# Shaping a nanobody against RsfS

A phenylalanine sits beside a proline in a loop of our target, the ribosomal silencing factor RsfS from Bacillota, and several side chains of our nanobody gather around its ring. The structures and effects described here are computed predictions and may not reflect real binding.

The target sequence: MEIREVILKAISEKKGYDIKDYDTTSLTPFMDHMIIASTNNTRQNYSICQNIKDRLRENGYKLDFKVEGDADSRWLLIDLKDIVVHLFVREERQVYQMDRLYADVPVETYDL

The starting nanobody, our first lead: EVQLVESGGGLVQAGGSLRLSCVASGINLSLHLMAWYRQPPGNERDWVATILGDRIKYADSVKGRFTVSRDNAKNTLYLQMNSLEPEDTATYYCWDFLVNIWGQGTLVTVSS

The predicted pose of the binder on its target:
């Protein structure tokens, strides 16, 4: 299973929603994909973060799993180099309005 | 209101150094994907460098000469430019990927 698919499935398994996978290769050489998901609270944020780590390990990926934030954070950032994942508690996501600002960027919506 | 303000540009001789600053207001930059871009006179914006956490990626043309850093206490992104060349003449912009906001730019002129 491809790394992006593992990540998206791991988010969905823990009920992350409004999941979008942006192809950012035309915007920056820093990363290939930016994945954004919403959650309802900080416990769900952290649970999803841990599930991503577990599912990547189970699928044989040996990655430097860098996370900014902790169990109390309303915004978690997971830096997997080619893929950057943002987990936002719903209200925190509204501040950034990324879906509106990047409407022209190729995006896949992962519907539950 | 979220704003980015670049400063530190000016006229400098080839071989000289400048330090550019990008001060953010209205947001906390600590977890933001930030970048420096530059626009040479009459040309398109070129990517210079990107920072996320402690991971930094540089364009080949500036690698070894330019250094990006961040001071979270001052909510400021820096670009230290050493060994400047006339080809480095441009308006320099900082960019915050999460809010899709650019600063107004600061002009750097490198004379031979």
């Amino acid at each position: 299973m491809e790394i992006r698919e593992v990540i998206l499935k791991a988010i969905s398994e823990k009920k992350g929603y409004d999941i979008k996978d942006y192809d950012t290769t035309s915007l920056t050489p820093f990363m290939d994909h930016m994945i954004i998901a919403s959650t309802n609270n900080t416990r769900q944020n952290y649970s999803i973060c841990q599930n991503i780590k577990d599912r990547l390990r189970e699928n044989g990926y040996k990655l430097d799993f860098k996370v900014e934030g902790d169990a109390d954070s309303r915004w978690l950032l997971i830096d997997l180099k080619d893929i950057v994942v943002h987990l936002f508690v719903r209200e925190e996501r509204q501040v950034y309005q990324m879906d509106r600002l990047y409407a022209d960027v190729p995006v896949e919506t992962y519907d539950l | 209101e979220v704003q980015l303000v670049e400063s530190g540009g000016g006229l400098v001789q080839a071989g000289g150094s400048l330090r550019l600053s990008c001060v953010a207001s209205g947001i906390n930059l600590s977890l933001h994907l930030m970048a420096w871009y530059r626009q040479p006179p009459g040309n398109e914006r070129d990517w210079v460098a990107t920072i996320l956490g402690d991971r930094i990626k540089y364009a080949d043309s500036v690698k070894g000469r330019f250094t990006v850093s961040r001071d979270n206490a001052k909510n400021t992104l820096y670009l230290q430019m050493n060994s400047l060349e006339p080809e480095d003449t441009a308006t320099y912009y900082c960019w915050d990927f999460l809010v899709n906001i650019w600063g107004q730019g600061t002009l750097v002129t490198v004379s031979s």

Numbering runs sequentially along each chain, without an antibody scheme. That phenylalanine is target F30. Every swap is made in the nanobody, and each mutant is built from and compared with the current lead.

## 1. R55→K/F97→L

Does R55→K/F97→L gain or lose affinity? It is predicted to lose, and no reliable pose emerges. In CDR2, R55 lies against target F30, forms a salt bridge with D79 and hydrogen-bonds to the K81 backbone. In CDR3, F97 nestles among target T24, L27, M31, M34 and Y102. Lysine offers fewer hydrogen bonds and leucine less surface, so either could be responsible.

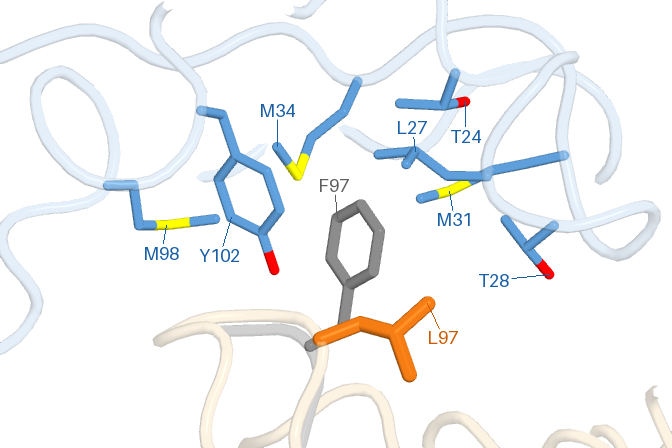
F97→L laid onto the lead's pose near target L27, M31, M34 and Y102, with the old side chain gray, the new one orange and target residues blue. Only one of the repeated predictions is pictured each time, with dashes for its possible hydrogen bonds; the text goes by what most predictions agree on, which may be fewer bonds.

## 2. W95→M

What does W95→M do to affinity? The prediction leaves it about where it was. W95 in CDR3 rests on target Y102, whereas methionine finds no lasting partner, and the binder's F97 trades target T24, M31 and M34 for T28. The tryptophan contact seems dispensable, but we keep the current lead.

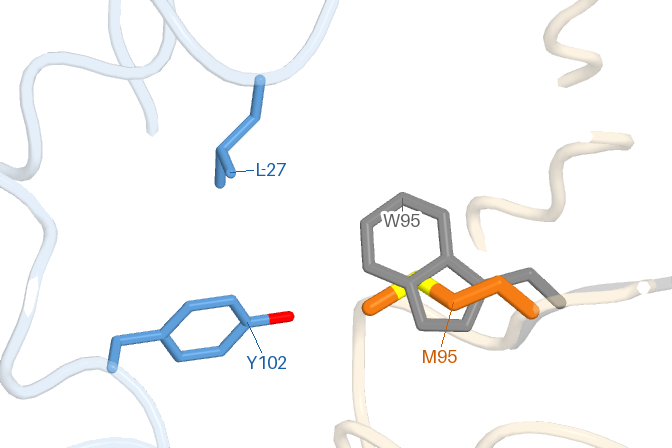
W95→M with target L27 and Y102.

## 3. D54→F/R55→K

Does D54→F/R55→K lose affinity? Yes, a loss is predicted, and the placement becomes uncertain. D54 in CDR2 only grazes target K66, but phenylalanine removes a negative charge near that lysine. R55→K has now featured in two losing mutants, which suggests that arginine suits target D79 and K81, although neither mutant isolates it.

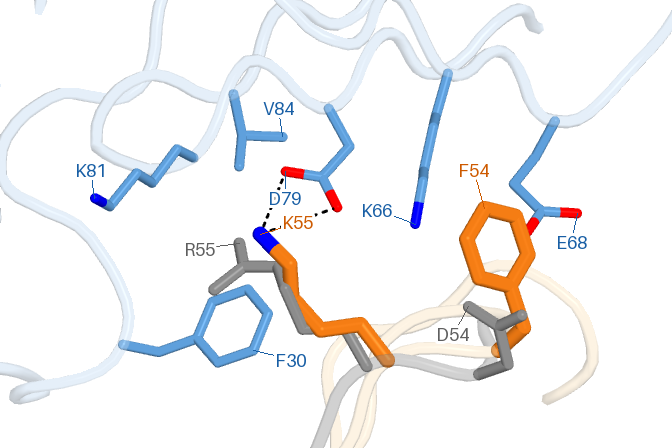
D54→F/R55→K among target F30, K66, D79 and K81.

## 4. L52→Y/L98→V

Does L52→Y/L98→V improve the fit? No, predicted binding is far worse, with no dependable pose. L52 in CDR2 sits between target F30 and the strand residues L77, D79 and V84, where tyrosine may be too bulky. L98 in CDR3 touches target W75, H86, Y96 and M98, and valine has less reach. This mutant alone cannot separate the two.

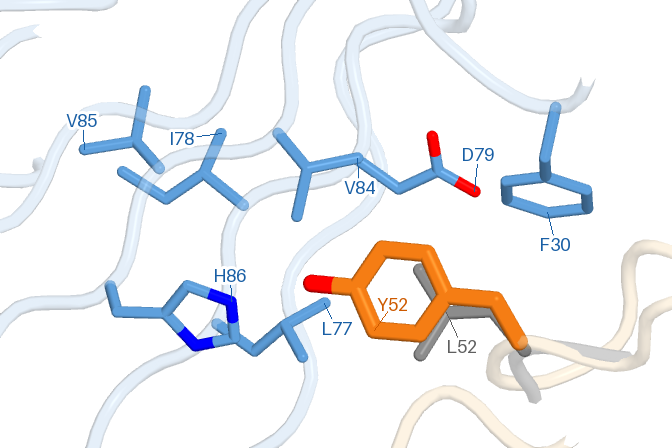
L52→Y laid onto the lead's pose, near target F30, L77, D79 and V84.

## 5. F97→Y/L98→V

Is affinity gained or lost with F97→Y/L98→V? Neither; it is expected to hold, so the lead stays. Y97 gives up the phenylalanine's contacts and instead touches and hydrogen-bonds to target T28. V98 keeps target W75, Y96 and M98 but loses H86. Valine is tolerable in this company, which points to L52→Y as the likelier problem in the previous mutant.

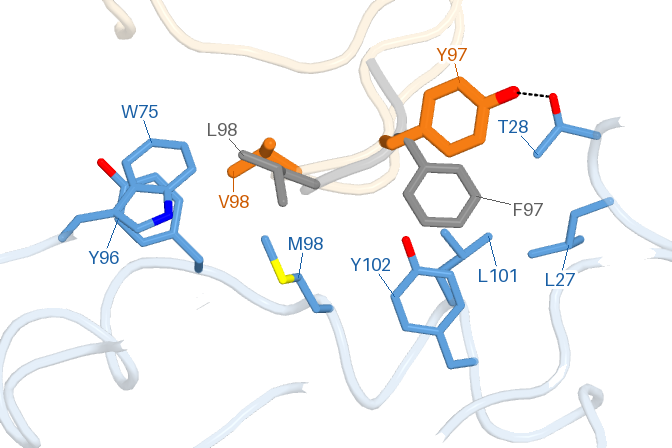
F97→Y/L98→V with target T28, W75, Y96 and M98.

## 6. I27→V

What might a swap as small as I27→V do to affinity? It raises it, by prediction. I27 in CDR1 has no steady target contact, and valine merely brushes target Y96. Elsewhere, the binder's H32 gains a hydrogen bond to Y96, while L52 leaves target D79 and D54 approaches the like-charged target E68. The benefit may be indirect, through how CDR1 settles. This mutant becomes the current lead.

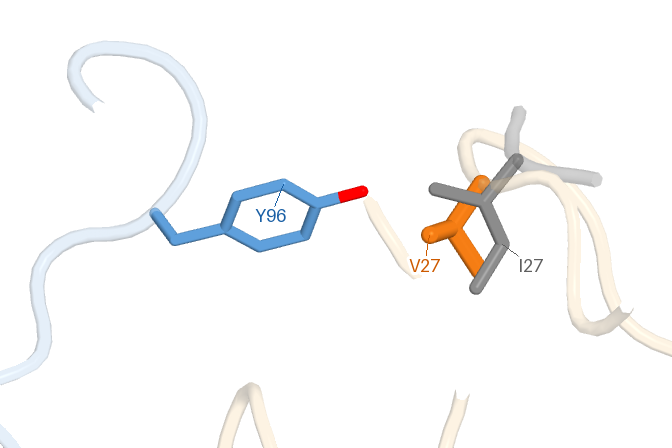
I27→V beside target Y96.

## 7. L52→Q

Does L52→Q cost affinity? Yes, the predicted loss is large, and the complex has no convincing arrangement. Leucine lies against target F30, L77 and V84, all hydrophobic. Glutamine is similar in size but brings an amide, which probably gives up water there without finding good hydrogen-bond partners.

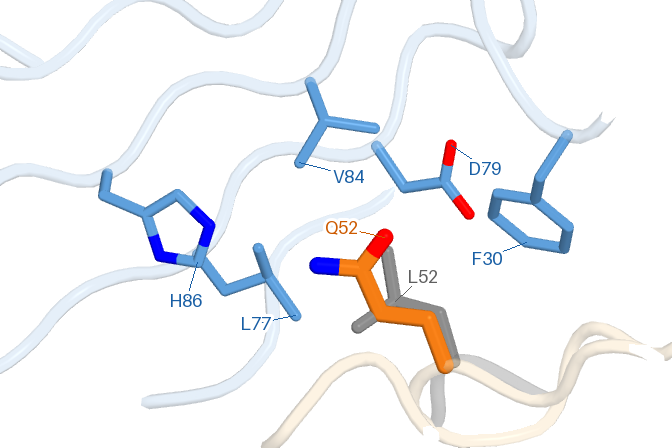
L52→Q laid onto the lead's pose, near target F30, L77 and V84.

## 8. L33→W/N100→Q

Does L33→W/N100→Q make the surfaces more complementary? No, modelled binding is much worse and the pose is unresolved. L33 in CDR1 meets target F30 and M31, and N100 in CDR3 meets target L101 and Y102. Both replacements are larger, so crowding is plausible, especially from tryptophan, but we cannot assign the blame.

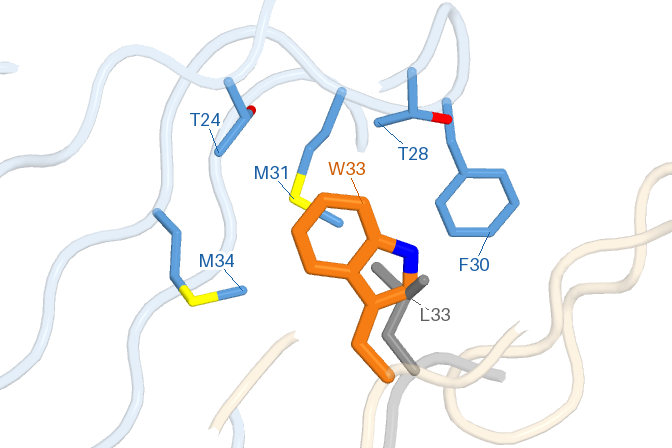
L33→W near target F30, M31 and M34.

## 9. L52→E

Which way does L52→E move affinity? Sharply down in the prediction, again without a trustworthy pose. Glutamate would put a charge where leucine meets target F30, L77 and V84, with the acidic D79 close by. Since neutral glutamine also fares badly, losing the hydrophobic fit is probably enough, even without repulsion.

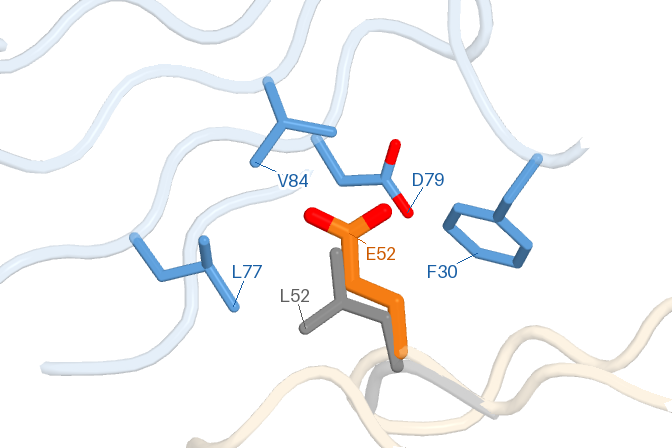
L52→E laid onto the lead's pose, near target F30, L77, D79 and V84.

## 10. G53→V/V99→F

What happens to affinity with G53→V/V99→F? It is predicted to rise greatly. G53 in CDR2 hardly reaches target E68, whereas valine rests against it. In CDR3, F99 keeps the old valine's contact with target Y96 and adds V95. The binder's D54 also no longer sits close to E68. Added nonpolar surface and less repulsion could both help, though the swaps share the credit. Both enter the current lead.

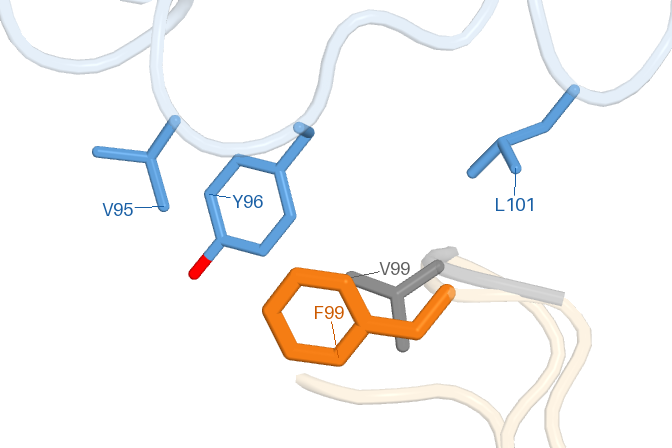
V99→F with target V95, Y96 and L101.

## 11. D54→Y/L98→W

Is affinity lost with D54→Y/L98→W? Yes, it is computed to fall. In the current lead, D54 forms a salt bridge with target K66; tyrosine holds no steady contact. W98 spreads onto target M31, M34, L77, V84 and H86 but leaves Y96, and the binder's H32 stops resting on Y96 too. The wider coverage apparently fails to repay these losses.

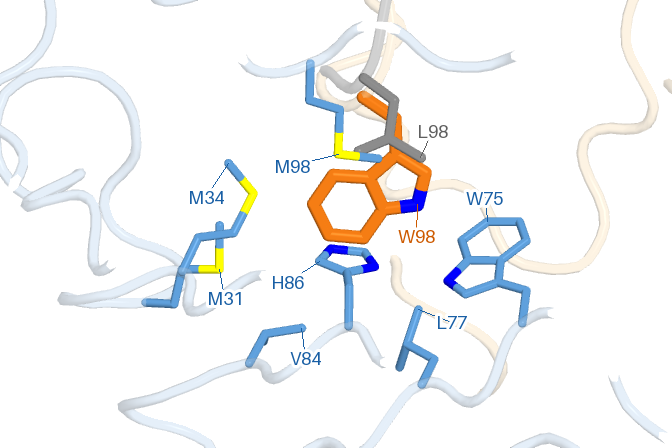
L98→W among target M31, M34, W75, L77 and H86.

## 12. T50→D/L52→D

Does T50→D/L52→D improve the match? No, expected binding is far weaker, and no firm pose is found. Both CDR2 residues touch target F30, and L52 also reaches L77 and V84. Burying carboxylates against this greasy surface should be costly. The earlier results at position 52 could account for the loss, so we learn little about position 50.

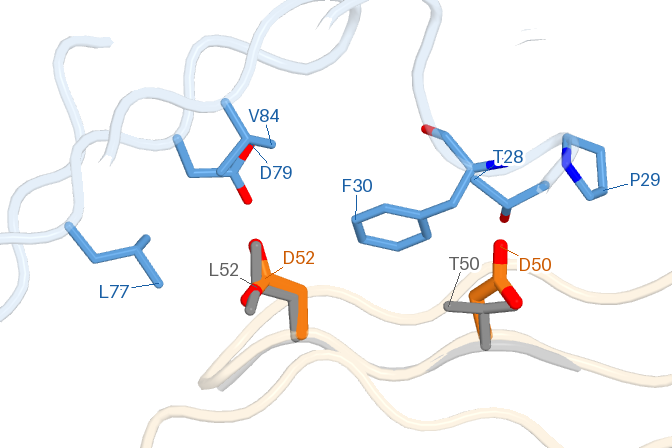
T50→D/L52→D laid onto the lead's pose, near target F30, L77 and V84.

## 13. L31→I/L33→V

Does L31→I/L33→V gain or lose affinity? It loses heavily in the prediction. In CDR1, I31 retains leucine's contacts with target E68 and W75. V33, however, loses target M31 and only skims F30. The binder's N100 gains a hydrogen bond to the target's L101 backbone, without rescuing the mutant. Shortening position 33 is the likelier cause, though it is not tested alone.

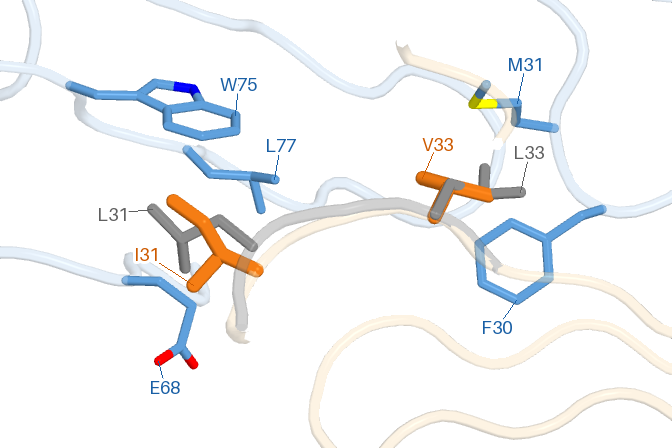
L31→I/L33→V with target F30, M31, E68 and W75.

## 14. L33→P/R55→S

And what does L33→P/R55→S do to affinity? It is predicted to reduce it greatly, leaving the pose in doubt. Proline constrains the backbone and lacks leucine's reach toward target F30 and M31. Serine is uncharged and probably too short to replace arginine's links to target D79 and K81. Either swap could weaken the hold around F30.

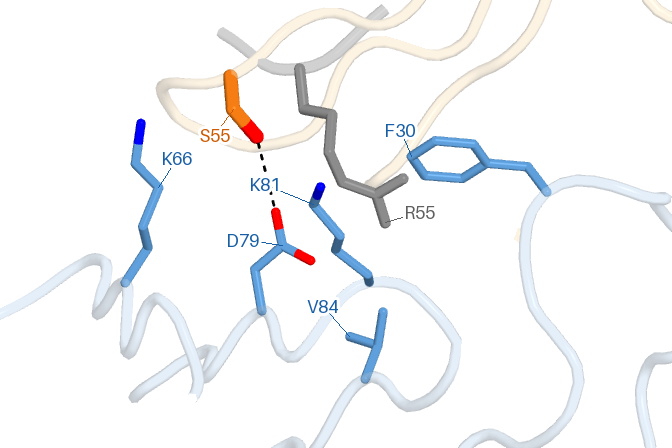
R55→S near target F30, D79 and K81.

## 15. N100→S

Does N100→S give up affinity? Yes, the modelled affinity drops. Serine touches target Y102 just as asparagine does. Elsewhere, the binder's W47 and T50 gain hydrogen bonds to target T28, and F97 exchanges target M31 for T28. These contacts offer no clear explanation for the loss.

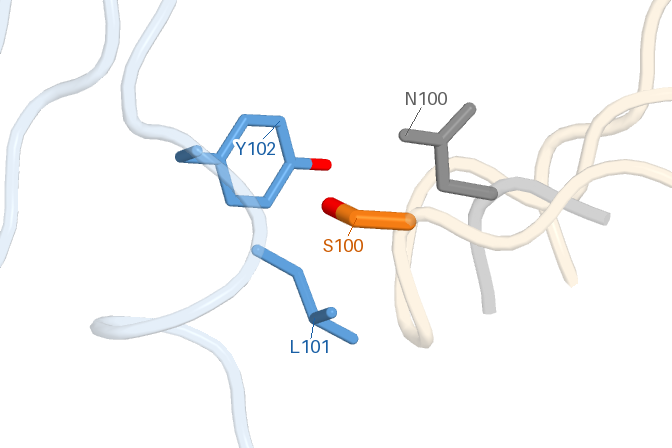
N100→S beside target L101 and Y102.

## 16. T50→W/F99→L

Does T50→W/F99→L improve complementarity? Yes, predicted binding improves. Threonine touches only target F30, whereas tryptophan covers T28, P29 and F30. L99 keeps target Y96 but releases V95. The binder's R55 gains a hydrogen bond to the F30 backbone, while K57 trades its hydrogen bond to the P29 backbone for simple contact. A broad ring on this loop plausibly helps, although neither swap is isolated. Both join the current lead.

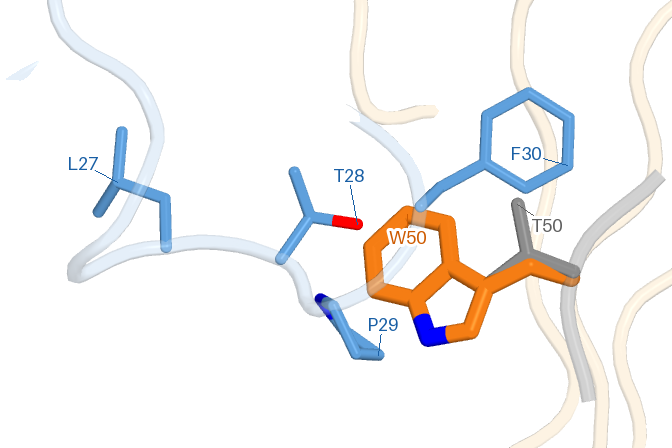
T50→W with target T28, P29 and F30.

## 17. I51→M/L52→W

Is affinity won or lost with I51→M/L52→W? Much is lost, according to the prediction. Position 51 in CDR2 only brushes target F30 with either side chain. W52 adds target M31 and D79 to leucine's contacts, but the binder's W47 loses target P29, F97 loses T24 and M31, and D54 nears the like-charged D79. The large ring may be pushing the rest of the interface out of place.

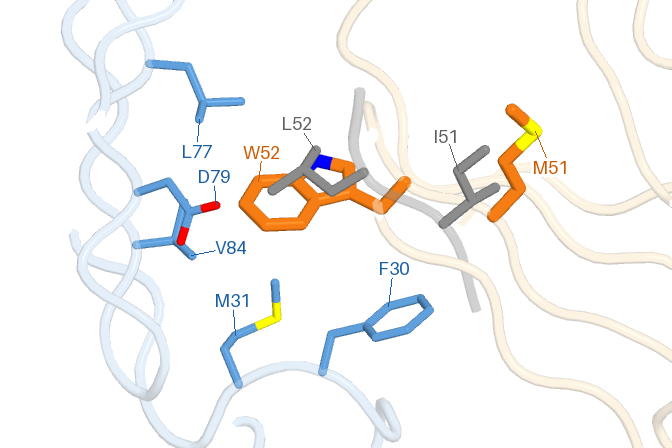
I51→M/L52→W among target F30, M31, L77, D79 and V84.

## 18. W50→F

What does W50→F do to affinity? It leaves the predicted value essentially alone. Phenylalanine covers target T28, P29 and F30 as tryptophan does, and the binder's K57 regains its hydrogen bond to the P29 backbone. Either aromatic face seems to serve, and the lead retains tryptophan.

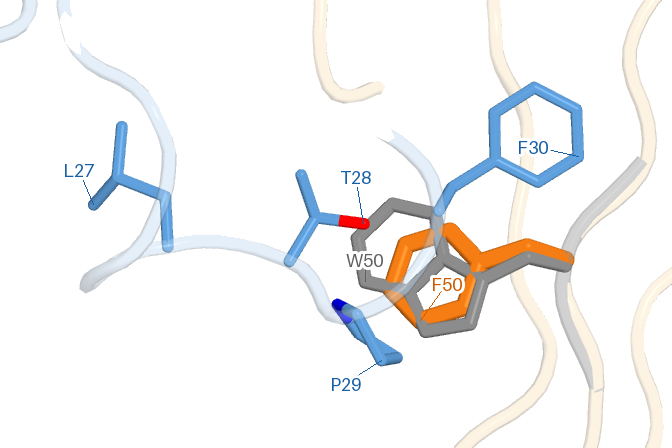
W50→F with target T28, P29 and F30.

## What this target wants

The best design is mutant 16, carrying I27→V/T50→W/G53→V/V99→L relative to the start. It is predicted to bind far better, with a confidently modelled interface.

Its sequence: EVQLVESGGGLVQAGGSLRLSCVASGVNLSLHLMAWYRQPPGNERDWVAWILVDRIKYADSVKGRFTVSRDNAKNTLYLQMNSLEPEDTATYYCWDFLLNIWGQGTLVTVSS

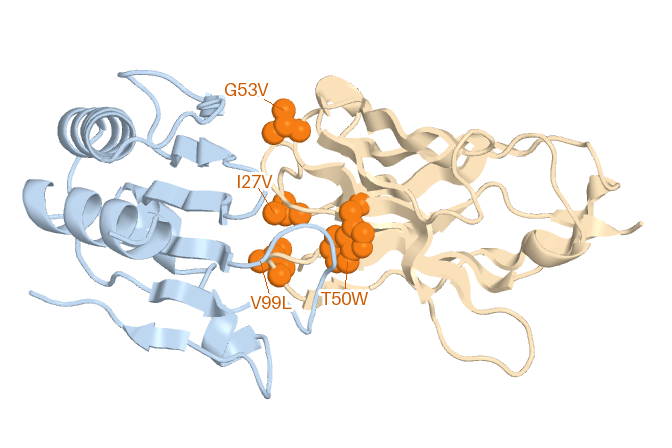
The final complex, with the target pale blue, the binder pale orange and side chains that differ from the start as orange spheres.

The predictions favor a close hydrophobic collar around target F30: an aromatic ring at binder position 50 and leucines at 33 and 52. Position 52 has the strongest evidence, since glutamine or glutamate alone is very damaging, and mutants with aspartate or large rings there also fare badly. Beside this collar, the favored designs keep R55 for target D79 and the K81 backbone, and D54 for target K66, although neither is swapped alone. V53 rests against target E68.

Across the rest of the site, the predictions favor an aromatic residue at binder position 97, a modest aliphatic one at 98 near target W75, a hydrophobic one at 99 against target Y96, and asparagine over serine at 100. Valine is preferred to isoleucine at 27, while 95 tolerates methionine. They argue against polar groups in the patch formed by target F30, L77 and V84, and against bulk that adds contacts locally while disturbing those nearby.